Q: Which surface of the target, a DUF3795 domain-containing protein, does this nanobody cover? Numbering runs sequentially along each chain, without an antibody scheme.

Target: MILTKCGYRCDLCLAYKGNIEKEDKRQILSDGWYKYFGFRIEPKDIMCEGCVSCDNPKLIDDNCPVRPCVISKDIKNCAYCGEYVCEKLLQRIVDYDEKINFDHSNIPGEDYENIVKPYESKKRLEEIRKRITRR

Starting binder: EVQLVESGGGLVQPGGSLRLSCAASGYPFYGLFFGWYRQAPGKGREFVAAINTNGITAYADSVKGRFTISRDNSKNTVYLQMNSLRAEDTAVYYCAAYPPLIRGDRYWGQGTQVTVSS

Co-folded model of the target and the binder:
């Protein structure tokens, strides 16, 4: 499991370098990002090294406000921050919202696994916070 | 390409209320983050409020308890309800949006003037 600083799962993300090298599914990802999030990156331009891999990784989002903040605070991820769900983290929270008015009410299982699940950061961060404050 | 059009600004007395609207088009509305920012003359643009795709909000400390951001996905519109207005709330208010997962260009509206004066 490769958990990012904002709670994404690189090991589940089809843009992750390790996943591309195992089986290239970037066309599925390009189409899925367009379908569920409304943006498109051509498959040949999709590659992410993961925000926790090294000091200067190549990232899909090279303007992320969370990564510099987490690094400056010297914490593992946003679950460890006292200002949990600040403006910066809110910009990265994209957990699926079944209230969306486009035909996403019943997501096919393959689309959920490939396109939605990798980015469900809020539920993951909250699970970690419960463990930290388990008393 | 995202297009944002603000409305609802105007002149109001201290203690009064206004409701700003931001109509969005040109991108799937459900997939956008929205924020309200404001800029007083001679100052930089400052954060006011934000709302994500599933309705989670954040506010600047200076407006907590007085301002409420909301979204109506059926109308492709984001709102800022401003209550208990003060002179220091006088500014041009801008709606901003950006797509999730990647932060390319942030899209901005034209701005709507809010003036709080006796």
């Amino acid at each position: 499991m490769i958990l990012t600083k904002c709670g994404y799962r690189c090991d589940l993300c089809l843009a992750y370098k390790g996943n591309i090298e195992k089986e290239d599914k970037r066309q599925i990802l390009s189409d899925g990002w367009y379908k569920y999030f409304g943006f498109r990156i051509e498959p040949k331009d999709i590659m992410c090294e993961g925000c926790v891999s090294c000091d200067n990784p190549k990232l899909i989002d090279d303007n992320c406000p969370v990564r510099p903040c987490v690094i400056s605070k010297d914490i593992k991820n946003c679950a460890y921050c006292g200002e949990y769900v600040c403006e910066k983290l809110l910009q990265r929270i994209v957990d699926y919202d079944e209230k969306i008015n486009f035909d996403h009410s019943n997501i096919p299982g393959e689309d959920y696994e490939n396109i939605v699940k990798p980015y469900e950061s809020k539920k993951r961060l909250e699970e970690i916070r419960k463990r930290i404050t388990r008393r | 390409e995202v297009q944002l059009v603000e409305s609802g600004g105007g002149l109001v007395q201290p203690g009064g209320s206004l409701r700003l609207s931001c109509a969005a088009s040109g991108y799937p509305f459900y997939g956008l983050f929205f924020g309200w920012y404001r800029q007083a003359p001679g100052k930089g643009r400052e954060f006011v409020a934000a709302i994500n795709t599933n309705g989670i909000t954040a506010y600047a400390d200076s407006v907590k308890g007085r301002f409420t951001i909301s979204r109506d996905n059926s109308k492709n519109t984001v709102y800022l309800q401003m209550n208990s207005l003060r002179a220091e709330d006088t500014a041009v208010y801008y709606c901003a949006a950006y797509p999730p997962l990647i932060r390319g260009d942030r899209y901005w509206g034209q701005g709507t003037q809010v003036t709080v004066s006796s």

A: It covers an aromatic patch around target F37 and F39, and a stretch from E87 to V94 that mixes polar and hydrophobic side chains. The binder's CDR1 and CDR3 loops reach both, while CDR2 lies near target L90. Every structure and outcome here is a model's prediction, not an experimental finding.

Q: Binder Y30, in CDR1, hydrogen-bonds to the target's K35 backbone and touches I100 and H104. I102, in CDR3, meets target F39 and I41. What do Y30K and I102L do to the interaction?

A: Nothing notable; the predicted interaction holds. K30 forms a salt bridge with target D103 and L102 moves to target W33, perhaps offsetting the lost contacts. The starting binder remains the template, the design each candidate builds on and is compared with.

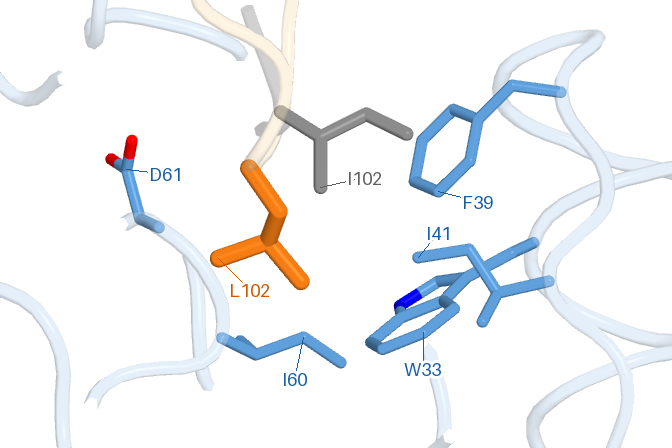
I102L near target W33, F39 and I41, with the old side chain gray, the new one orange and target residues blue. Dashes in these pictures mark polar contacts in a single prediction; the text follows the consensus of the predictions, so the two can differ.

Q: Y27, in CDR1, hydrogen-bonds to the target backbone from F37 to F39, and A50, in CDR2, grazes target L90. Are Y27M and A50Y a good or bad idea?

A: Bad idea; predicted binding drops. The candidate has no reliable pose, so contacts cannot explain the loss.

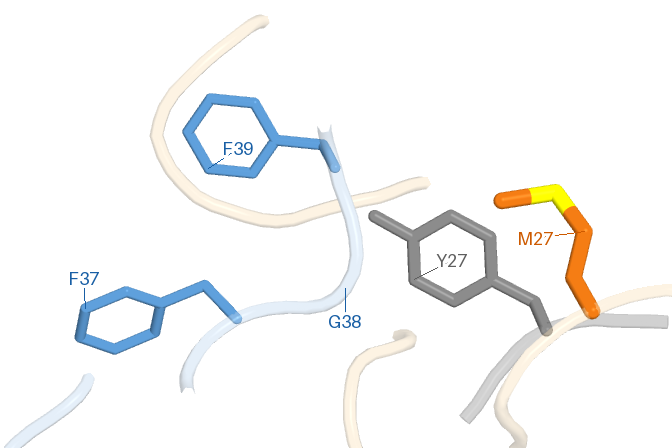
Y27M beside target F37, G38 and F39.

Q: A58, in CDR2, hardly reaches target E87 and L90. How does A58V alter recognition?

A: Predicted recognition improves. Valine rests against target V85, C86 and L90, probably filling space that alanine leaves empty. A58V joins the template.

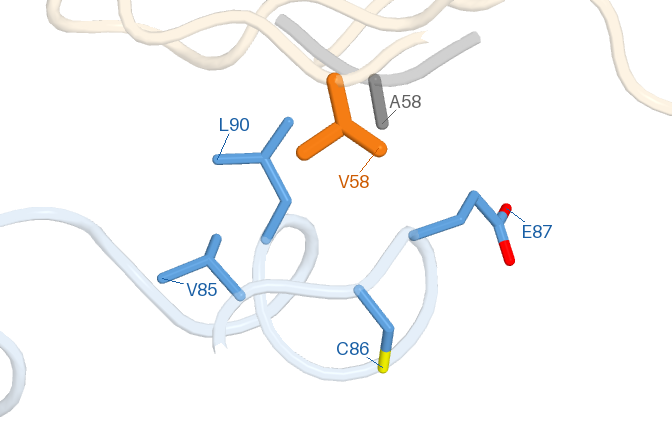
A58V with target V85, C86, E87 and L90.

Q: I need a binder at least as good as the template. F33, in CDR1, lies against target L90 and Q91; T53, in CDR2, skims target I93, V94 and I100. Does F33Y with T53I clear that bar?

A: Yes, and it is predicted to surpass it. Y33 keeps the ring contacts and hydrogen-bonds to target E87, I53 meets target V94, and the binder's G104 backbone bonds to target N63. The added hydroxyl, the hydrophobic contact or both may help. Both edits enter the template.

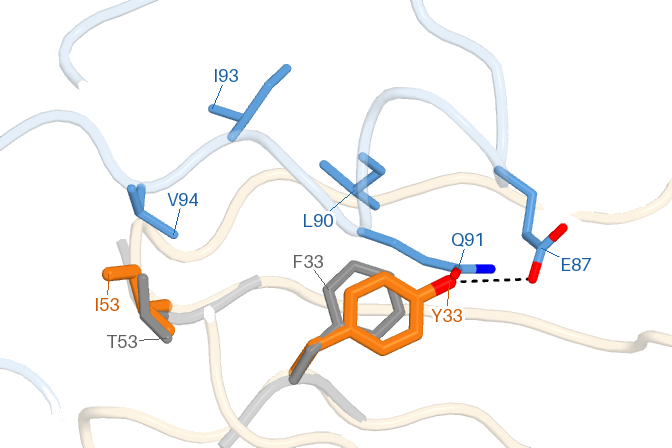
F33Y and T53I with target E87, L90, Q91 and V94.

Q: Y27 bonds to the target backbone, and I56, in CDR2, touches target L90 and K122. Say what Y27F and I56Y do to the interaction.

A: They loosen the modelled interaction. F27 has no stable contact, and Y56 trades target L90 for I93. Phenylalanine lacks tyrosine's hydroxyl, a plausible cause, though either edit could contribute.

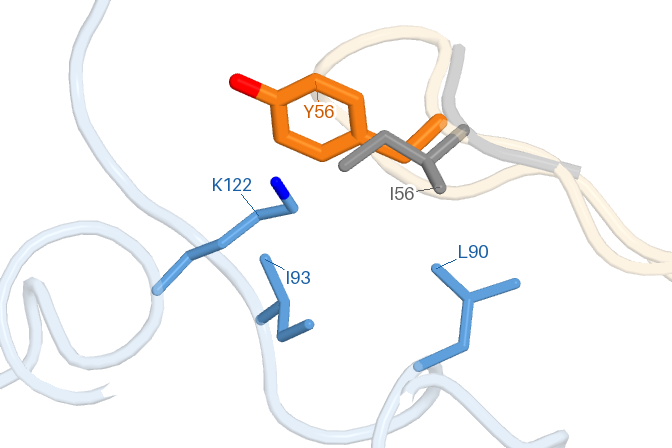
I56Y beside target L90, I93 and K122.

Q: N52, in CDR2, touches target L90 and bonds to the I93 backbone. L101, in CDR3, nestles among target Y8, F37, F39 and Y119, its backbone bonded to target R92. N52V with L101S: good idea or bad?

A: Bad; computed binding drops. The pose shifts, V52 makes only glancing contact, S101 retains just target F37, and binder Y27 loses its hydrogen bonds. Small, polar serine probably suits the aromatic patch poorly, and valine's side chain cannot hydrogen-bond.

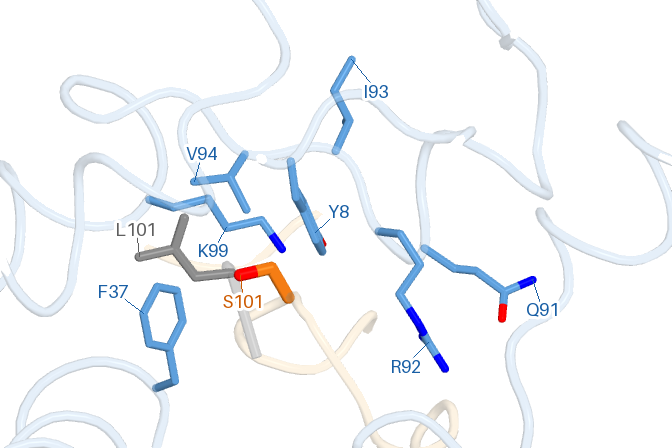
L101S near target Y8, F37 and R92, with the old binder laid onto the new pose.

Q: P100, in CDR3, rests on target F37, whose backbone binder Y27 holds. How do Y27S and P100K alter recognition?

A: Predicted recognition worsens sharply. K100 touches target F37 and V94, but S27 has no lasting contact and binder L101 loses its bond to target R92. Serine is probably too short, and removing proline may relax the loop.

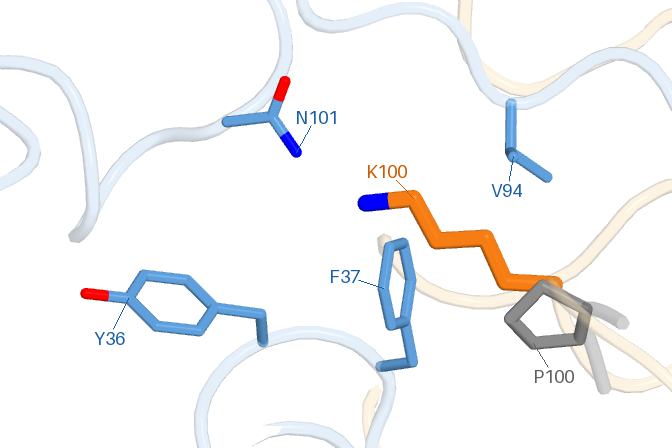
P100K near target Y36, F37 and V94.

Q: In this template, Y30 touches target N101 and bonds to H104, while V58 meets target C86, E87 and L90. Does Y30L with V58G at least match it?

A: No, it is predicted to fall far short. L30 has no settled partner, G58 only brushes target L90, and the bond to target R92 goes. Glycine presumably reopens the space valine fills, though its share of the loss is unknown.

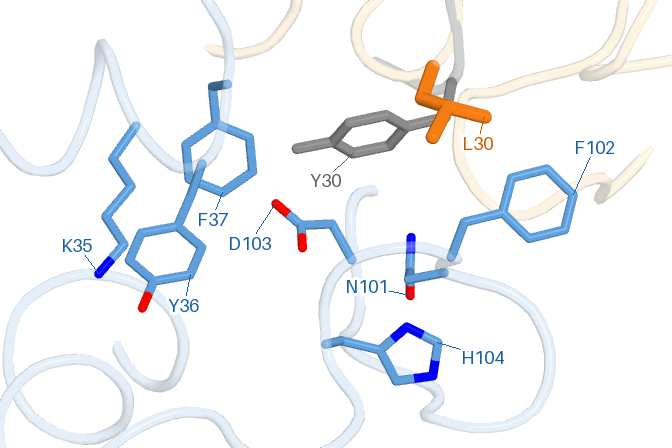
Y30L near target Y36, N101 and H104.

Q: Y27 holds the target backbone, and V58 sits against target L90. What do Y27G and V58L do to the interaction?

A: They are expected to loosen it. G27 loses stable contact, and L58 keeps target C86 and E87 but not L90. Glycine has no side chain to bond with, and leucine may fit less neatly than valine.

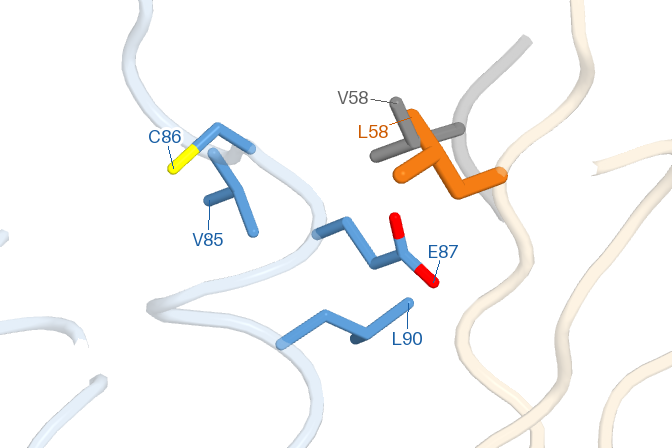
V58L with target V85, C86, E87 and L90.

Q: N52 touches target L90 and bonds to the I93 backbone. Is N52D alone a good idea?

A: A very bad one; predicted binding drops steeply. No dependable pose emerges, so the reason is tentative: aspartate is similar in size, but replaces a hydrogen-bond donor with a negative charge beside a hydrophobic surface.

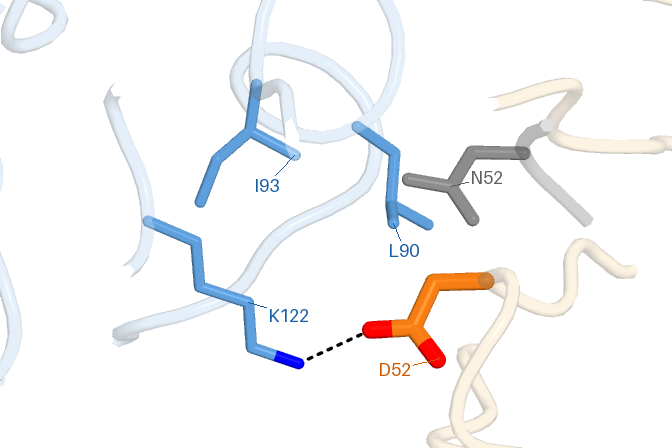
N52D beside target L90, I93 and K122.

Q: I51, in CDR2, grazes target L90, and the backbone of G104, in CDR3, bonds to target N63. How do I51L and G104F alter recognition?

A: Modelled recognition worsens. L51 stays marginal, while F104 loses that bond and merely brushes target I41. The loop may need glycine's flexibility, and a new salt bridge from binder R106 to target E87 apparently does not compensate.

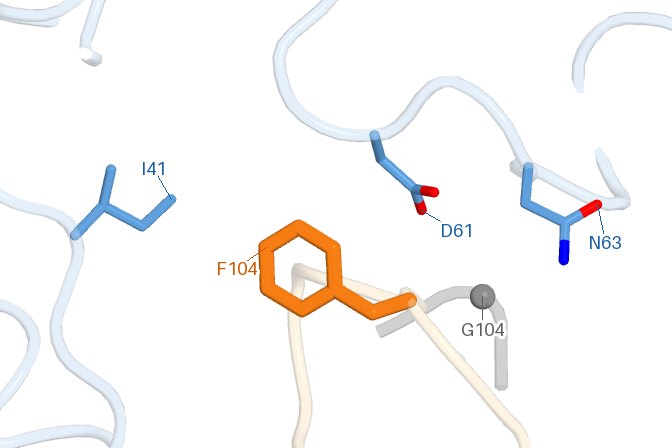
G104F near target I41, D61 and N63.

Q: Y27 bonds to the backbone of target F37 and F39, and R103, in CDR3, scarcely reaches target D61. Does Y27H with R103K measure up to the template?

A: No, it falls short in the prediction. The K103 backbone bonds to target D61, but H27 moves to target Y34. Histidine probably cannot reach the backbone as tyrosine does.

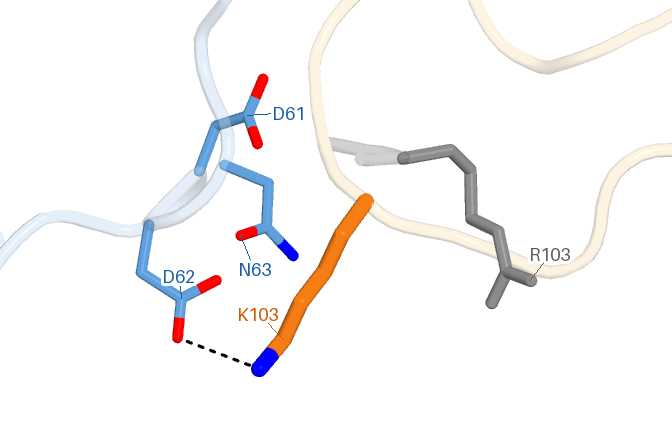
R103K beside target D61, D62 and N63.

Q: Y30 contacts target N101 and H104, and I56 contacts target L90 and K122. Say what Y30F and I56V do to the interaction.

A: They loosen the predicted interaction. F30 touches target Y36 and N101 without the H104 bond, V56 keeps the same partners, and the bond to target N63 disappears. Lost hydrogen bonds or valine's smaller surface could be responsible.

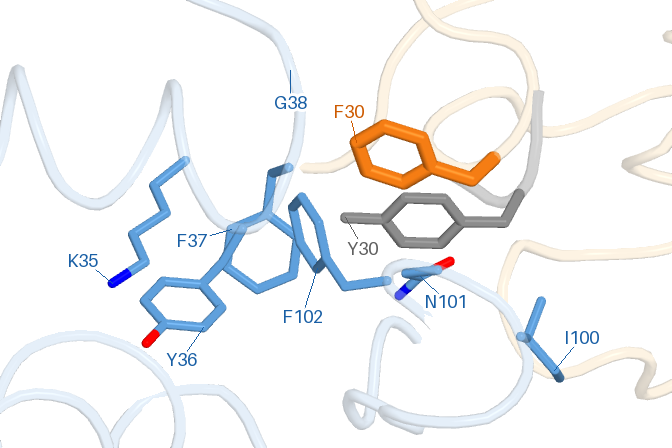
Y30F near target Y36, I100 and N101.

Q: A50 skims target L90, and L101 sits in the aromatic patch. A50L with L101I: good or bad for binding?

A: Very bad; computed affinity falls sharply. Yet L50 meets target E87, L90 and Q91, and I101 keeps much of the patch, trading target Y8 for V94. Binder Y27 loses its bond to target F37. Crowding is possible, but the contacts do not explain so large a drop.

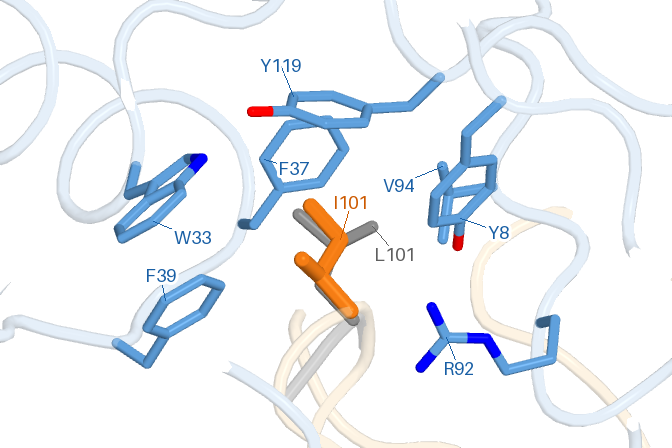
L101I among target Y8, F37, F39, V94 and Y119.

Q: Y27 bonds to the target backbone and Y30 to target H104. How do Y27I and Y30W alter recognition?

A: Recognition is predicted to worsen. W30 leans on target Y36 and H104, while I27 finds no stable partner. The larger ring probably cannot make up for the missing hydrogen bonds.

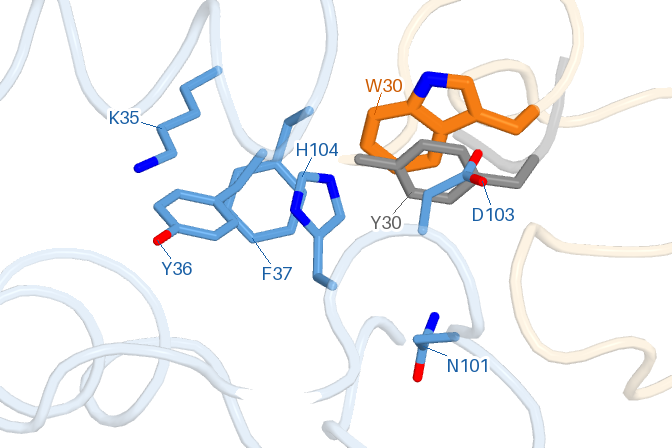
Y30W near target Y36, N101 and H104.

Q: Y30 meets target N101 and H104, and P100 meets target F37. Does Y30F with P100W clear the template's bar?

A: No, it is expected to fall short. F30 moves to target F37 and G38, while W100 spreads across the aromatic patch, bonding to target Y8 and the R92 backbone. Binder L101 loses target F37 and R92, suggesting that tryptophan competes with its neighbour.

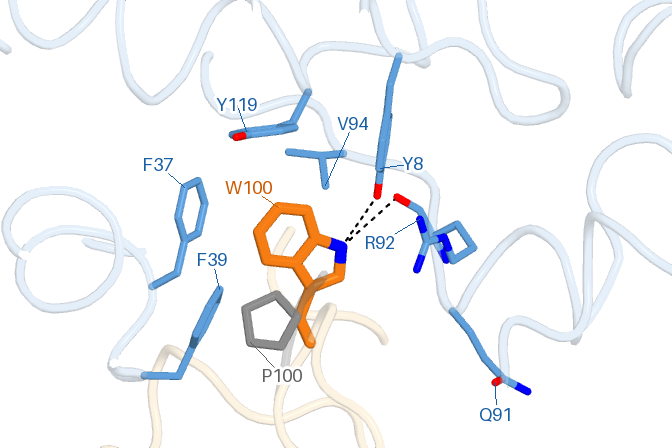
P100W among target Y8, F37, F39, R92 and Y119.

Q: In CDR3, Y98 lies against target Q91, and P99 has no consistent target contact. What do Y98K and P99L do to the interaction?

A: They tighten the predicted interaction. K98 still touches target Q91, and L99 has no steady partner. Nearby, binder P100 gains target F39, and binder L101 and I102 gain target W33, although the bonds to target R92 and N63 go. The loop may settle better into the aromatic patch. Both edits join the template.

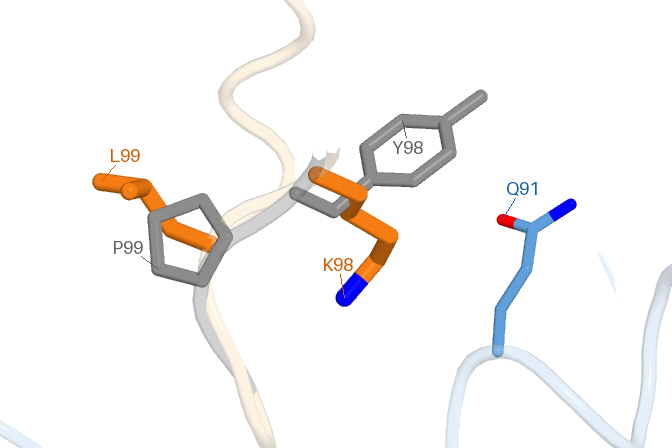
Y98K and P99L with target Q91.

Q: P100 now touches target F37 and F39, and I102 touches target W33, F39 and I60. Are P100I and I102E a good idea?

A: No; predicted binding drops a long way. I100 meets target F37 and V94, E102 keeps only target F39, and binder L101 loses target W33. A charge probably suits this hydrophobic patch poorly, and losing proline may add to the cost.

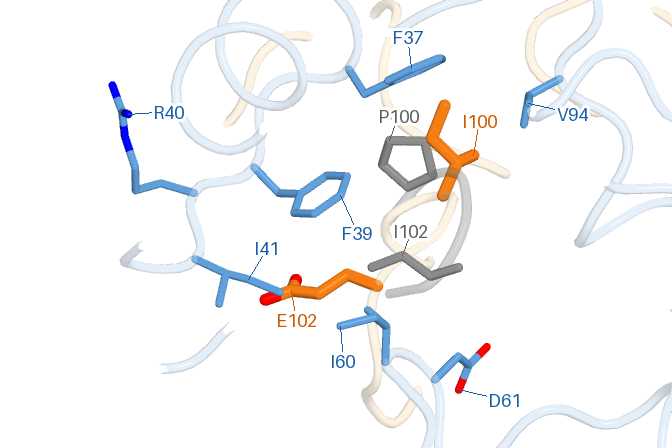
I102E and P100I near target F37, F39, I60 and V94.

Q: Which design is best overall?

A: The one carrying F33Y, T53I, A58V, Y98K and P99L. It is predicted to bind far better than the start, with a confidently modelled interface.

Its sequence: EVQLVESGGGLVQPGGSLRLSCAASGYPFYGLYFGWYRQAPGKGREFVAAININGITVYADSVKGRFTISRDNSKNTVYLQMNSLRAEDTAVYYCAAKLPLIRGDRYWGQGTQVTVSS

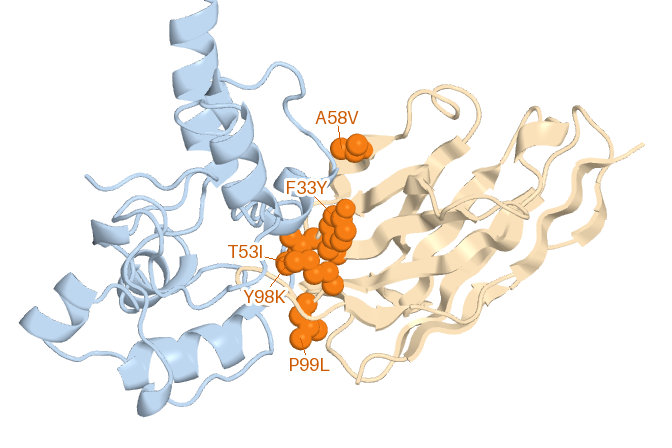
The final complex, with the target pale blue, the binder pale orange and side chains that differ from the start as orange spheres.

Q: What does this target want from a binder?

A: At the target's aromatic patch, the predictions favor binder Y27 bonding to the backbone, with nonpolar P100, L101 and I102 against the rings. K98 and L99 are favored as a pair, possibly for loop shape. Around target E87 to V94, the favored binder residues are compact, hydrophobic V58, a neutral amide at N52, isoleucine at 56, and hydrogen-bonding Y33 together with hydrophobic I53.

They disfavor aspartate at binder position 52, and every candidate that replaces Y27, enlarges A50 or edits P100 or L101. Glycine at 58, glutamate at 102 and phenylalanine at 104 also look unpromising. Only A58V and N52D appear alone, so the other lessons rest on paired edits and are less certain.